# Fitting a nanobody to a helical face of a MafI family immunity protein

A histidine, whose ring can both pack against aromatic side chains and form hydrogen bonds, sat near one end of a largely helical site on the MafI family immunity protein of Actinacidiphila bryophytorum.

Target sequence: MRKMFEFLRRGDRLAARDRVARRLREANELLAPEHGYGAVAVDTYLVHYRLGEAFDCLVEISGDEEPPRFWSLLGDSLADLTAFPALGVPKAGNAEECRRRRHLSEG

Starting nanobody: EVQLVESGGGLVQAGGSLRLSCVASGITVSTSWIAWYRQPPGNERDWVATIYNDFILYADSVKGRFTVSRDNAKNTLYLQMNSLEPEDTATYYCWDYQTDIWGQGTLVTVSS

Predicted starting complex, target first:
């Protein structure tokens, strides 16, 4: 029972990992070209599955004019990172900023 | 054929230093995306640092203590490890992103 439950949780975590990686990569592609150095750091974190660090970097380098889809991708990623802390825990300030920016982009 | 060979591992006391080498053949380290990973006993491989051209990025756990460098003439990547802690005990690997080739690893043991 415990071993089977652990296998099922592991599979869900790996699926969440892959979802977050795909979404954060897409968000990185939405950044304007002038974010070049920061975008390389995000890609590097993503190659190594450092998803919390990639999330934090995206929030920190984002500007005021990112499209609503940018914040939608980050918000959906935050939900998975919150559900699976082993994937990486974003800084609390960046998580709050992401929630705030997503809410504003919906309006 | 791409080959990566790590060396320089050994036994060291906490607070000590070691320099690891990764000798590459079949790729050119100066233009390759190469990373150091480590695998603590009984655990999964864990990312340590990446170098890609002039870009270098470290995992937070080693930032300030570990330094990546290279010698292009010897086609060799280095990992200088300072202020070693018992938690740094692991087999250290270099890994090439484009070919997905791993070295055989070099064991670092940090005693308290």
């Amino acid at each position: 029972m415990r071993k089977m439950f652990e296998f099922l949780r592991r599979g869900d975590r790996l699926a969440a990992r892959d979802r977050v990686a795909r979404r954060l990569r897409e968000a990185n592609e939405l950044l304007a070209p002038e974010h070049g150095y920061g975008a390389v750091a995000v890609d590097t974190y993503l190659v190594h599955y450092r998803l919390g660090e990639a999330f934090d970097c995206l929030v920190e380098i984002s500007g005021d004019e990112e499209p609503p889809r940018f914040w939608s991708l980050l918000g959906d990623s935050l939900a998975d990172l919150t559900a699976f802390p082993a994937l990486g825990v974003p800084k609390a300030g960046n998580a709050e900023e992401c929630r705030r920016r997503r809410h504003l982009s919906e309006g | 054929e791409v080959q990566l060979v790590e060396s320089g591992g050994g036994l060291v006391q906490a607070g000590g230093s070691l320099r690891l080498s990764c000798v590459a053949s079949g790729i050119t380290v100066s233009t390759s995306w190469i990373a150091w990973y480590r695998q603590p006993p009984g655990n999964e491989r864990d990312w340590v640092a990446t170098i890609y051209n002039d870009f270098i990025l470290y995992a937070d756990s080693v930032k300030g203590r570990f330094t990546v460098s290279r010698d292009n003439a010897k086609n060799t990547l280095y990992l200088q490890m300072n202020s070693l802690e018992p938690e740094d005990t692991a087999t250290y690997y270099c890994w090439d992103y484009q070919t997905d080739i791993w070295g055989q690893g070099t064991l670092v043991t940090v005693s308290s």

Numbering runs sequentially along each chain and follows no antibody scheme. However plausible, all structures and binding effects described here were computed, not measured.

At the start, target His48 was hydrogen-bonded to binder Tyr37 and Trp47 in the framework and Thr50 in CDR2, the second complementarity-determining region. Binder Trp33, Trp95 and Tyr97 gathered around target Val47, while binder Phe55 and Leu57 together covered target Tyr37, Val40, Ala41, Thr44 and Tyr45. Each variant was made from, and compared with, the best design so far, called the reference.

## 1. Positions 33, 52 and 55

With p.Trp33Leu/p.Tyr52Asn/p.Phe55Val, predicted binding was greatly improved. In CDR2, Tyr52 had made no steady contact, whereas Asn52 lay against target Val40 and hydrogen-bonded to target Thr44. Leu33 in CDR1 kept target Val47 but released Thr44, and Val55 kept only target Val40 and Ala41. A salt bridge from binder Asp46 to target Arg50 disappeared.

Smaller side chains may have let the amide reach the threonine hydroxyl, although no swap was isolated. All three were carried forward.

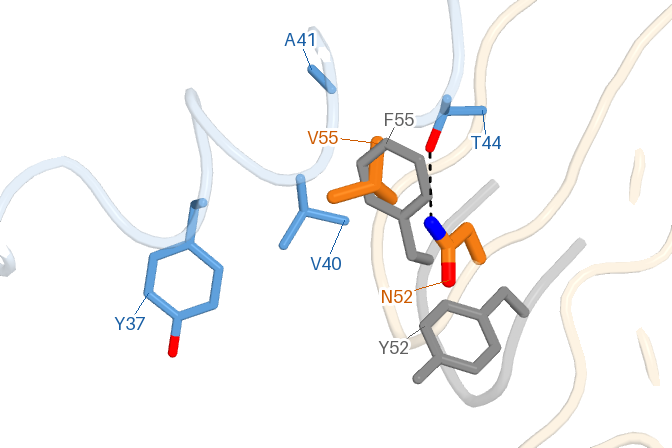
The swaps p.Phe55Val/p.Tyr52Asn beside target Tyr37, Val40, Ala41 and Thr44, with old side chains gray, new ones orange and target residues blue. Throughout, dashed lines are the polar contacts of just the one model drawn; the text goes by what most predictions agree on, which may be fewer bonds.

## 2. Positions 28, 54 and 97

The variant p.Thr28Asp/p.Asp54Gln/p.Tyr97Asp had lower predicted affinity. Position 28 in CDR1 still made no steady contact, Gln54 in CDR2 reached target Val40, and Asp97 in CDR3 only grazed target Val47, where tyrosine had packed. Binder Val55 gained target Thr44, but binder Asn52 lost its hydrogen bond and Leu33 its packing, losses that perhaps outweighed the gains.

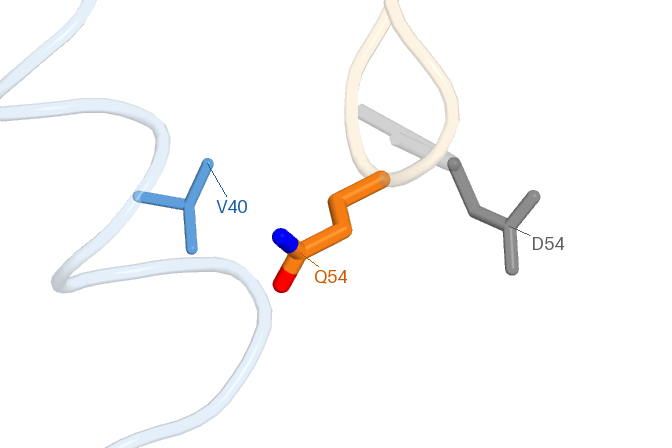
The swap p.Asp54Gln beside target Val40.

## 3. Positions 33, 52 and 97

The calculation strongly disfavored p.Leu33Ile/p.Asn52Arg/p.Tyr97Gly. No reliable complex emerged, so the new contacts were unknown. Arginine may have been too long to replace the amide at target Thr44, while the other swaps altered two side chains that had covered target Val47.

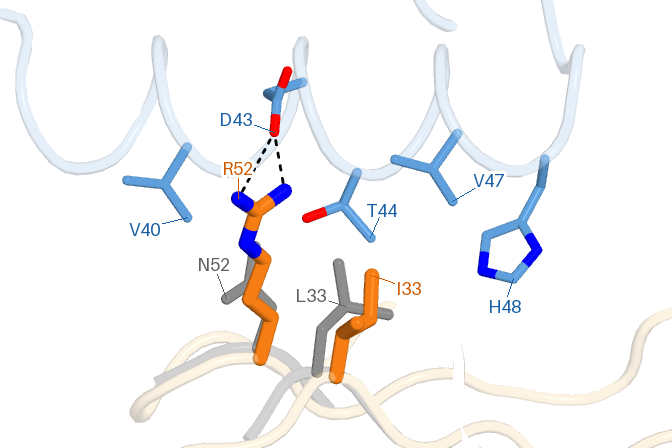
The swaps p.Asn52Arg/p.Leu33Ile near target Val40, Thr44 and Val47.

## 4. Positions 28 and 97

Predicted binding was essentially unchanged by p.Thr28Asp/p.Tyr97Asp, and the reference stood. Asp28 made no steady contact and Asp97 scarcely met target Val47, so the tyrosine's packing appeared dispensable. Variant 2 differed only by p.Asp54Gln, which implicated that swap in its decline.

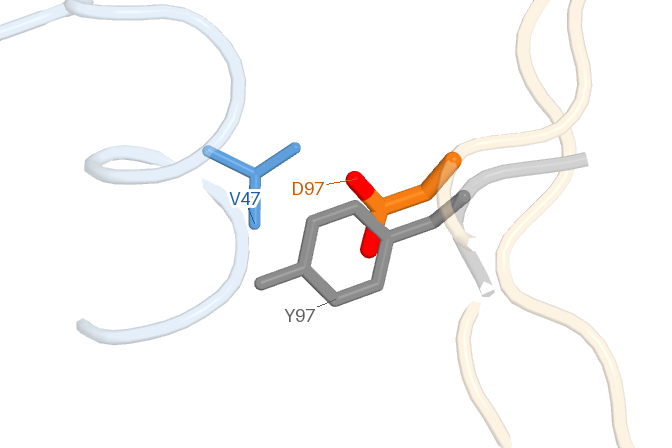
The swap p.Tyr97Asp beside target Val47.

## 5. Positions 35, 55 and 97

The combination p.Ala35Ser/p.Val55Gly/p.Tyr97Val was predicted to be severely damaging. The binder could not be placed with confidence. Glycine removed the side chain covering target Val40 and Ala41, a plausible cost, but the added hydroxyl near target His48 or the branched valine near target Val47 could have contributed.

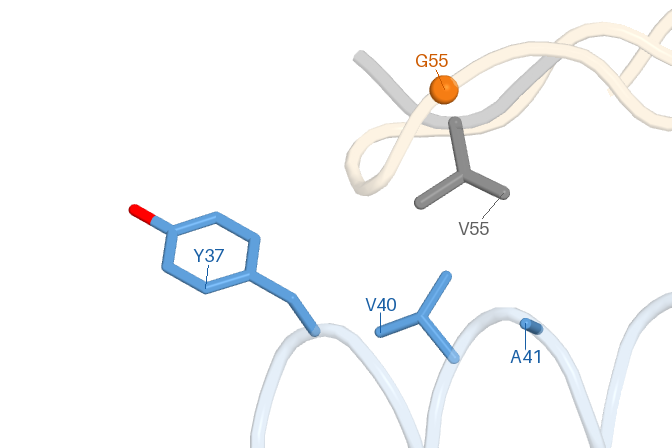
The swap p.Val55Gly, overlaid on the reference pose, near target Tyr37, Val40 and Ala41.

## 6. Positions 50 and 57

For p.Thr50Lys/p.Leu57Trp, both in CDR2, predicted affinity was far lower. No dependable pose was found. Thr50 had hydrogen-bonded to target His48, and Leu57 had rested on target Ala41, Thr44 and Tyr45. A long cation and a bulky indole probably suited these close quarters poorly.

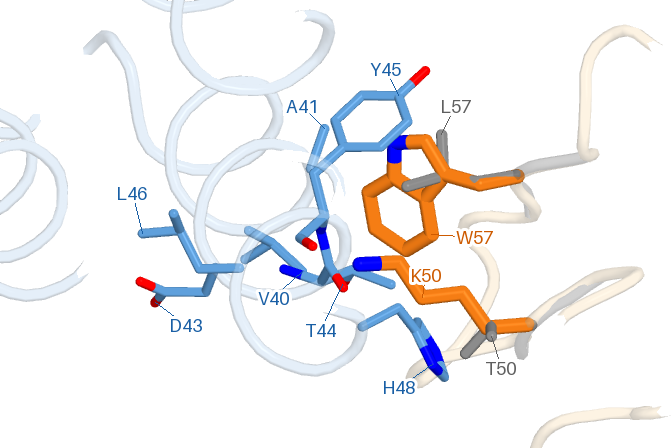
The swaps p.Thr50Lys/p.Leu57Trp, overlaid on the reference pose, near target Ala41, Thr44, Tyr45 and His48.

## 7. Aromatic residues at 33 and 57

With p.Leu33Phe/p.Leu57Trp, predicted binding was sharply reduced. Placement was uncertain even with binder Thr50 intact. Suspicion fell on the recurring tryptophan, although a rigid phenyl ring beside target Val47 may also have interfered.

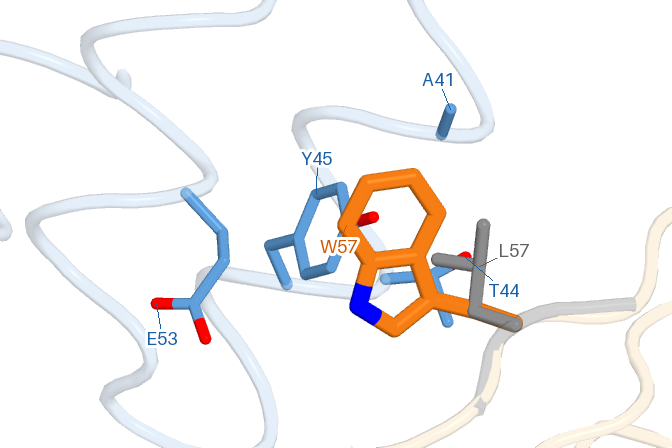
The swap p.Leu57Trp, overlaid on the reference pose, near target Ala41, Thr44 and Tyr45.

## 8. Arginine at 33, isoleucine at 57

The pair p.Leu33Arg/p.Leu57Ile was heavily disfavored by the calculation. It gave no trustworthy interface. Arginine brought charge to a position that had faced the nonpolar target Val47, while isoleucine branched closer to the backbone than leucine; either might have spoiled the fit.

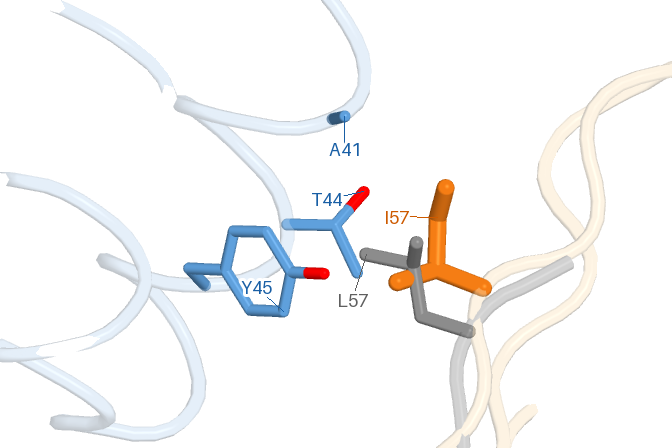
The swap p.Leu57Ile beside target Ala41, Thr44 and Tyr45.

## 9. Positions 53 and 97

The variant p.Asn53Gly/p.Tyr97Asp had higher predicted affinity and became the reference. Gly53 in CDR2 gave up a marginal contact with target Val40, and Asp97 surrendered most of the packing on target Val47, so contacts did not explain the gain. Since Asp97 had brought no evident benefit in variant 4, glycine may have relaxed the CDR2 turn, but it was never tested alone.

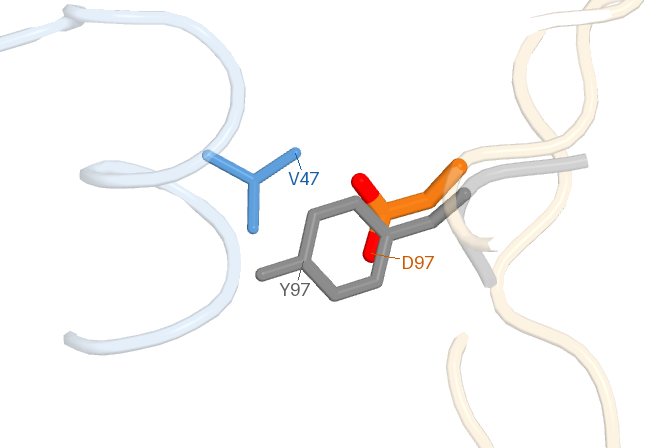
The swap p.Tyr97Asp next to target Val47.

## 10. Polar residues at 33 and 57

Predicted binding was greatly reduced by p.Leu33Thr/p.Leu57Gln. The complex was left undefined. Both leucines had supplied hydrocarbon surface to the target helix, and polar replacements would presumably have been costlier to bury there.

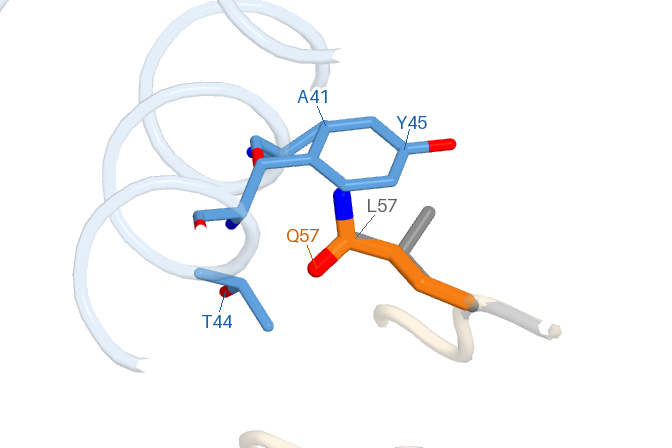
The swap p.Leu57Gln, overlaid on the reference pose, near target Ala41, Thr44 and Tyr45.

## 11. Positions 54, 55 and 97

The set p.Asp54Leu/p.Val55Trp/p.Asp97Tyr was predicted to be highly damaging. No convincing arrangement resulted. In the reference, Val55 now touched target Tyr37, Val40 and Ala41, a patch that tryptophan may have crowded. Binder Tyr97 had been accommodated earlier, but the effect of Leu54 could not be separated.

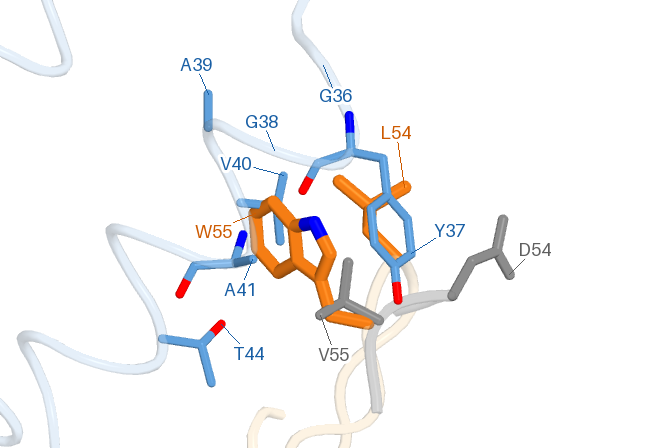
The swaps p.Val55Trp/p.Asp54Leu, overlaid on the reference pose, near target Tyr37, Val40 and Ala41.

## 12. Tyrosine at 57, glutamate at 97

Predicted affinity was much lower for p.Leu57Tyr/p.Asp97Glu. The binding geometry remained unresolved. Because Asp97 had only skimmed target Val47, the larger ring at the closely packed binder position 57 seemed the likelier cause.

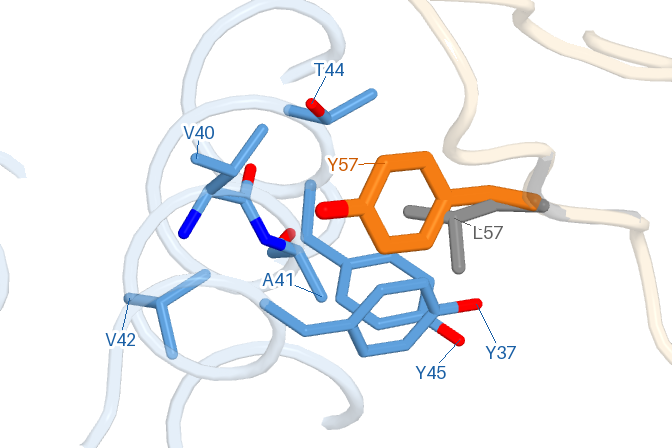
The swap p.Leu57Tyr, overlaid on the reference pose, near target Ala41, Thr44 and Tyr45.

## 13. Positions 52, 55 and 57

The triple swap p.Asn52Met/p.Val55Arg/p.Leu57Met was strongly disfavored by the calculation. Its contacts could not be assigned. Met52 lacked the amide that had bonded to target Thr44, Arg55 introduced charge at a hydrophobic patch, and Met57 lacked leucine's branched shape. Any of these could have mattered.

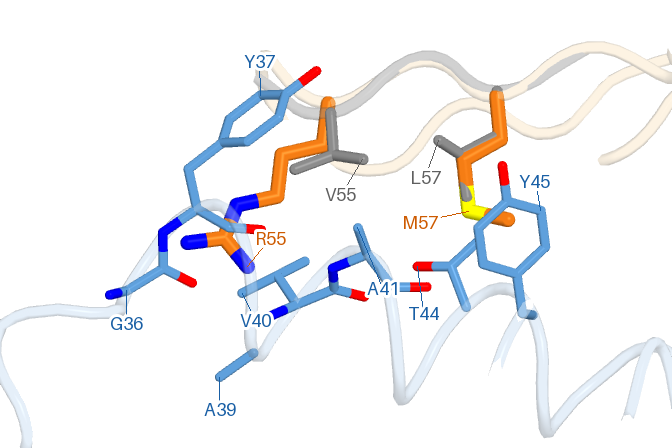
The swaps p.Val55Arg/p.Leu57Met, overlaid on the reference pose, near target Tyr37, Val40, Ala41 and Tyr45.

## 14. Phenylalanine at 57, glutamate at 97

With p.Leu57Phe/p.Asp97Glu, predicted binding was markedly reduced. Phe57 kept target Ala41 and Thr44 but traded Tyr45 for Val40, while binder Val55 lost target Val40 and Ala41. Glu97 remained peripheral. The ring appeared to have displaced its neighbor from the helix.

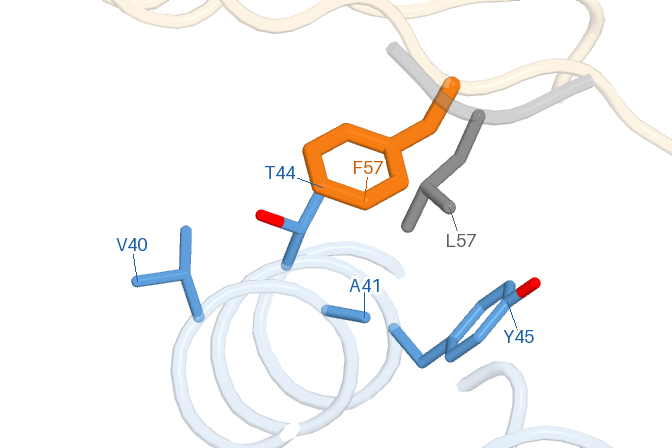
The swap p.Leu57Phe beside target Val40, Ala41, Thr44 and Tyr45.

## 15. Positions 54 and 55

The pair p.Asp54Glu/p.Val55Leu was predicted to be tolerated, without replacing the reference. Glu54, like aspartate, merely brushed target Tyr37. Leu55 held target Val40 and Ala41 but not Tyr37, and binder Leu57 lost target Ala41. Preserving the acidic and aliphatic character of the two positions apparently sufficed.

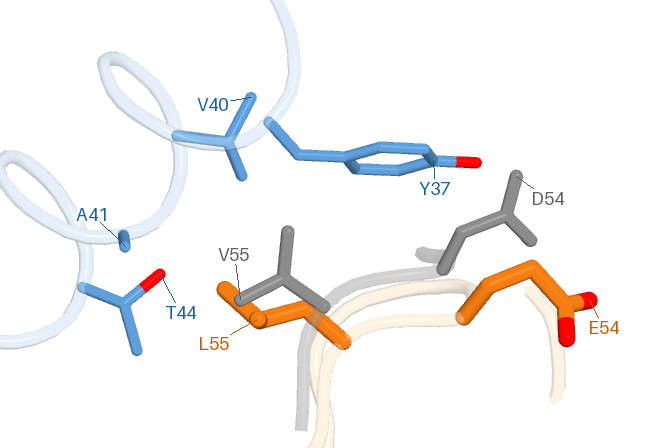
The swaps p.Val55Leu/p.Asp54Glu beside target Tyr37, Val40, Ala41 and Thr44.

## 16. Positions 56 and 57

For p.Ile56Leu/p.Leu57Phe, predicted affinity was far lower. Position 56 in CDR2 lost a faint contact with target Tyr37. As in variant 14, Phe57 missed target Tyr45, and binder Val55 came away from target Val40 and Ala41. The same losses with a different accompanying swap strengthened the case against phenylalanine.

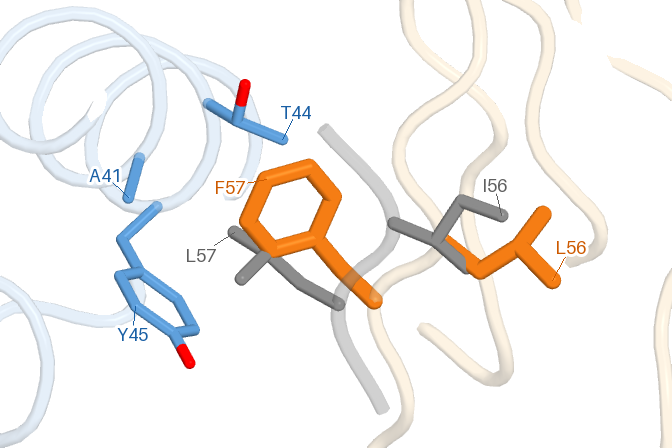
The swaps p.Leu57Phe/p.Ile56Leu beside target Ala41, Thr44 and Tyr45.

## 17. Positions 33 and 52

Restoring two starting residues through p.Leu33Trp/p.Asn52Tyr was predicted to be very damaging. No credible pose remained. Added bulk and loss of the amide facing target Thr44 were possible causes, though both rings had fitted the starting design, suggesting that their surroundings mattered.

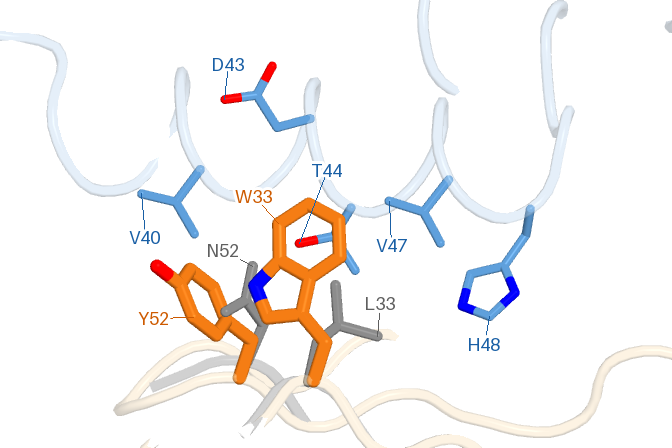
The swaps p.Leu33Trp/p.Asn52Tyr, overlaid on the reference pose, near target Val40, Thr44 and Val47.

## 18. Positions 35 and 54

The calculation heavily disfavored p.Ala35Ile/p.Asp54Glu. The binder's position was indeterminate. Glu54 had been tolerated in variant 15, which pointed to Ile35 in CDR1. Alanine there had only just reached target His48, and a larger side chain may have crowded the histidine's partners.

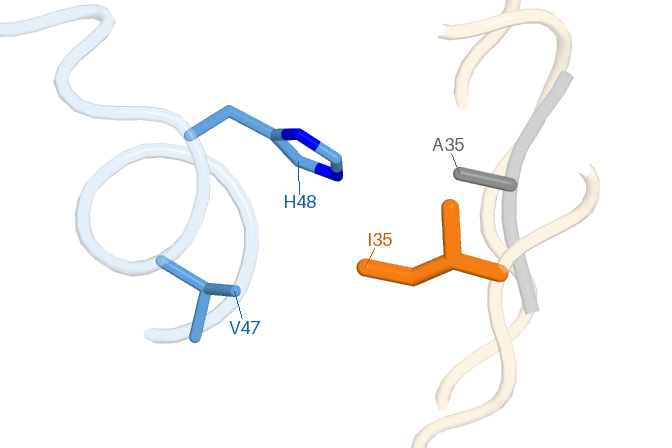
The swap p.Ala35Ile near target Val47 and His48.

## 19. Positions 35 and 95

Predicted binding was steeply reduced by p.Ala35Leu/p.Trp95Tyr. No well-defined complex formed in the model. Leucine again enlarged position 35, while tyrosine shrank the CDR3 ring that had covered target Val47 and His48. Crowding, lost packing or both may have been responsible.

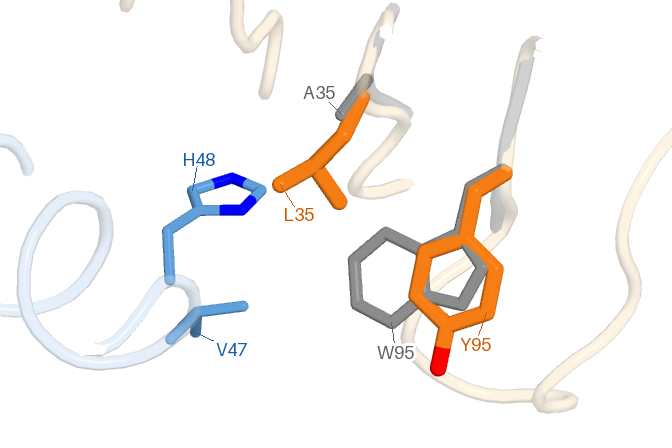
The swaps p.Trp95Tyr/p.Ala35Leu, overlaid on the reference pose, near target Val47 and His48.

## The final design and the target's preferences

Variant 9 was the best overall. It carried p.Trp33Leu/p.Tyr52Asn/p.Asn53Gly/p.Phe55Val/p.Tyr97Asp, with a confidently modelled interface and far higher predicted affinity than the start.

Final sequence: EVQLVESGGGLVQAGGSLRLSCVASGITVSTSLIAWYRQPPGNERDWVATINGDVILYADSVKGRFTVSRDNAKNTLYLQMNSLEPEDTATYYCWDDQTDIWGQGTLVTVSS

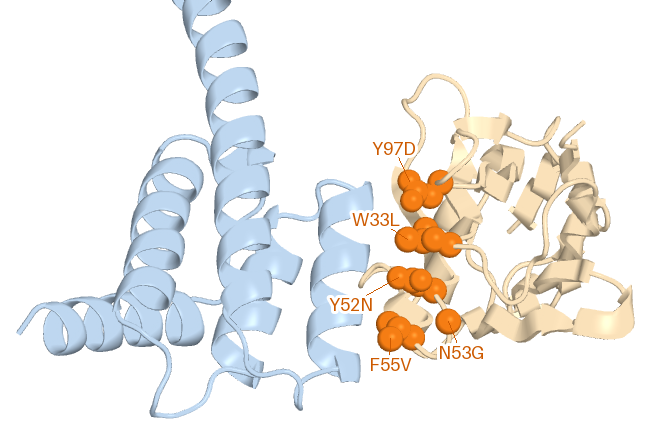
The final complex, with the target pale blue, the binder pale orange and side chains differing from the start as orange spheres.

The predictions favored enclosing target His48 with hydrogen bonds from binder Tyr37, Trp47 and Thr50 and aromatic packing from Trp95, with a small alanine at binder position 35. Along the helix, they favored compact binder side chains: Leu33 on target Val47, the Asn52 amide on target Thr44, valine or leucine at 55 on target Val40 and Ala41, and Leu57 on target Ala41, Thr44 and Tyr45. At the periphery, binder Gly53 and Asp97 were favored together.

Every variant that replaced binder Leu57 was strongly disfavored, although each carried other swaps. With the same caution, the predictions argued against enlarging binder positions 35 and 52, putting glycine or tryptophan at 55, or introducing long cationic side chains at 33, 50, 52 or 55.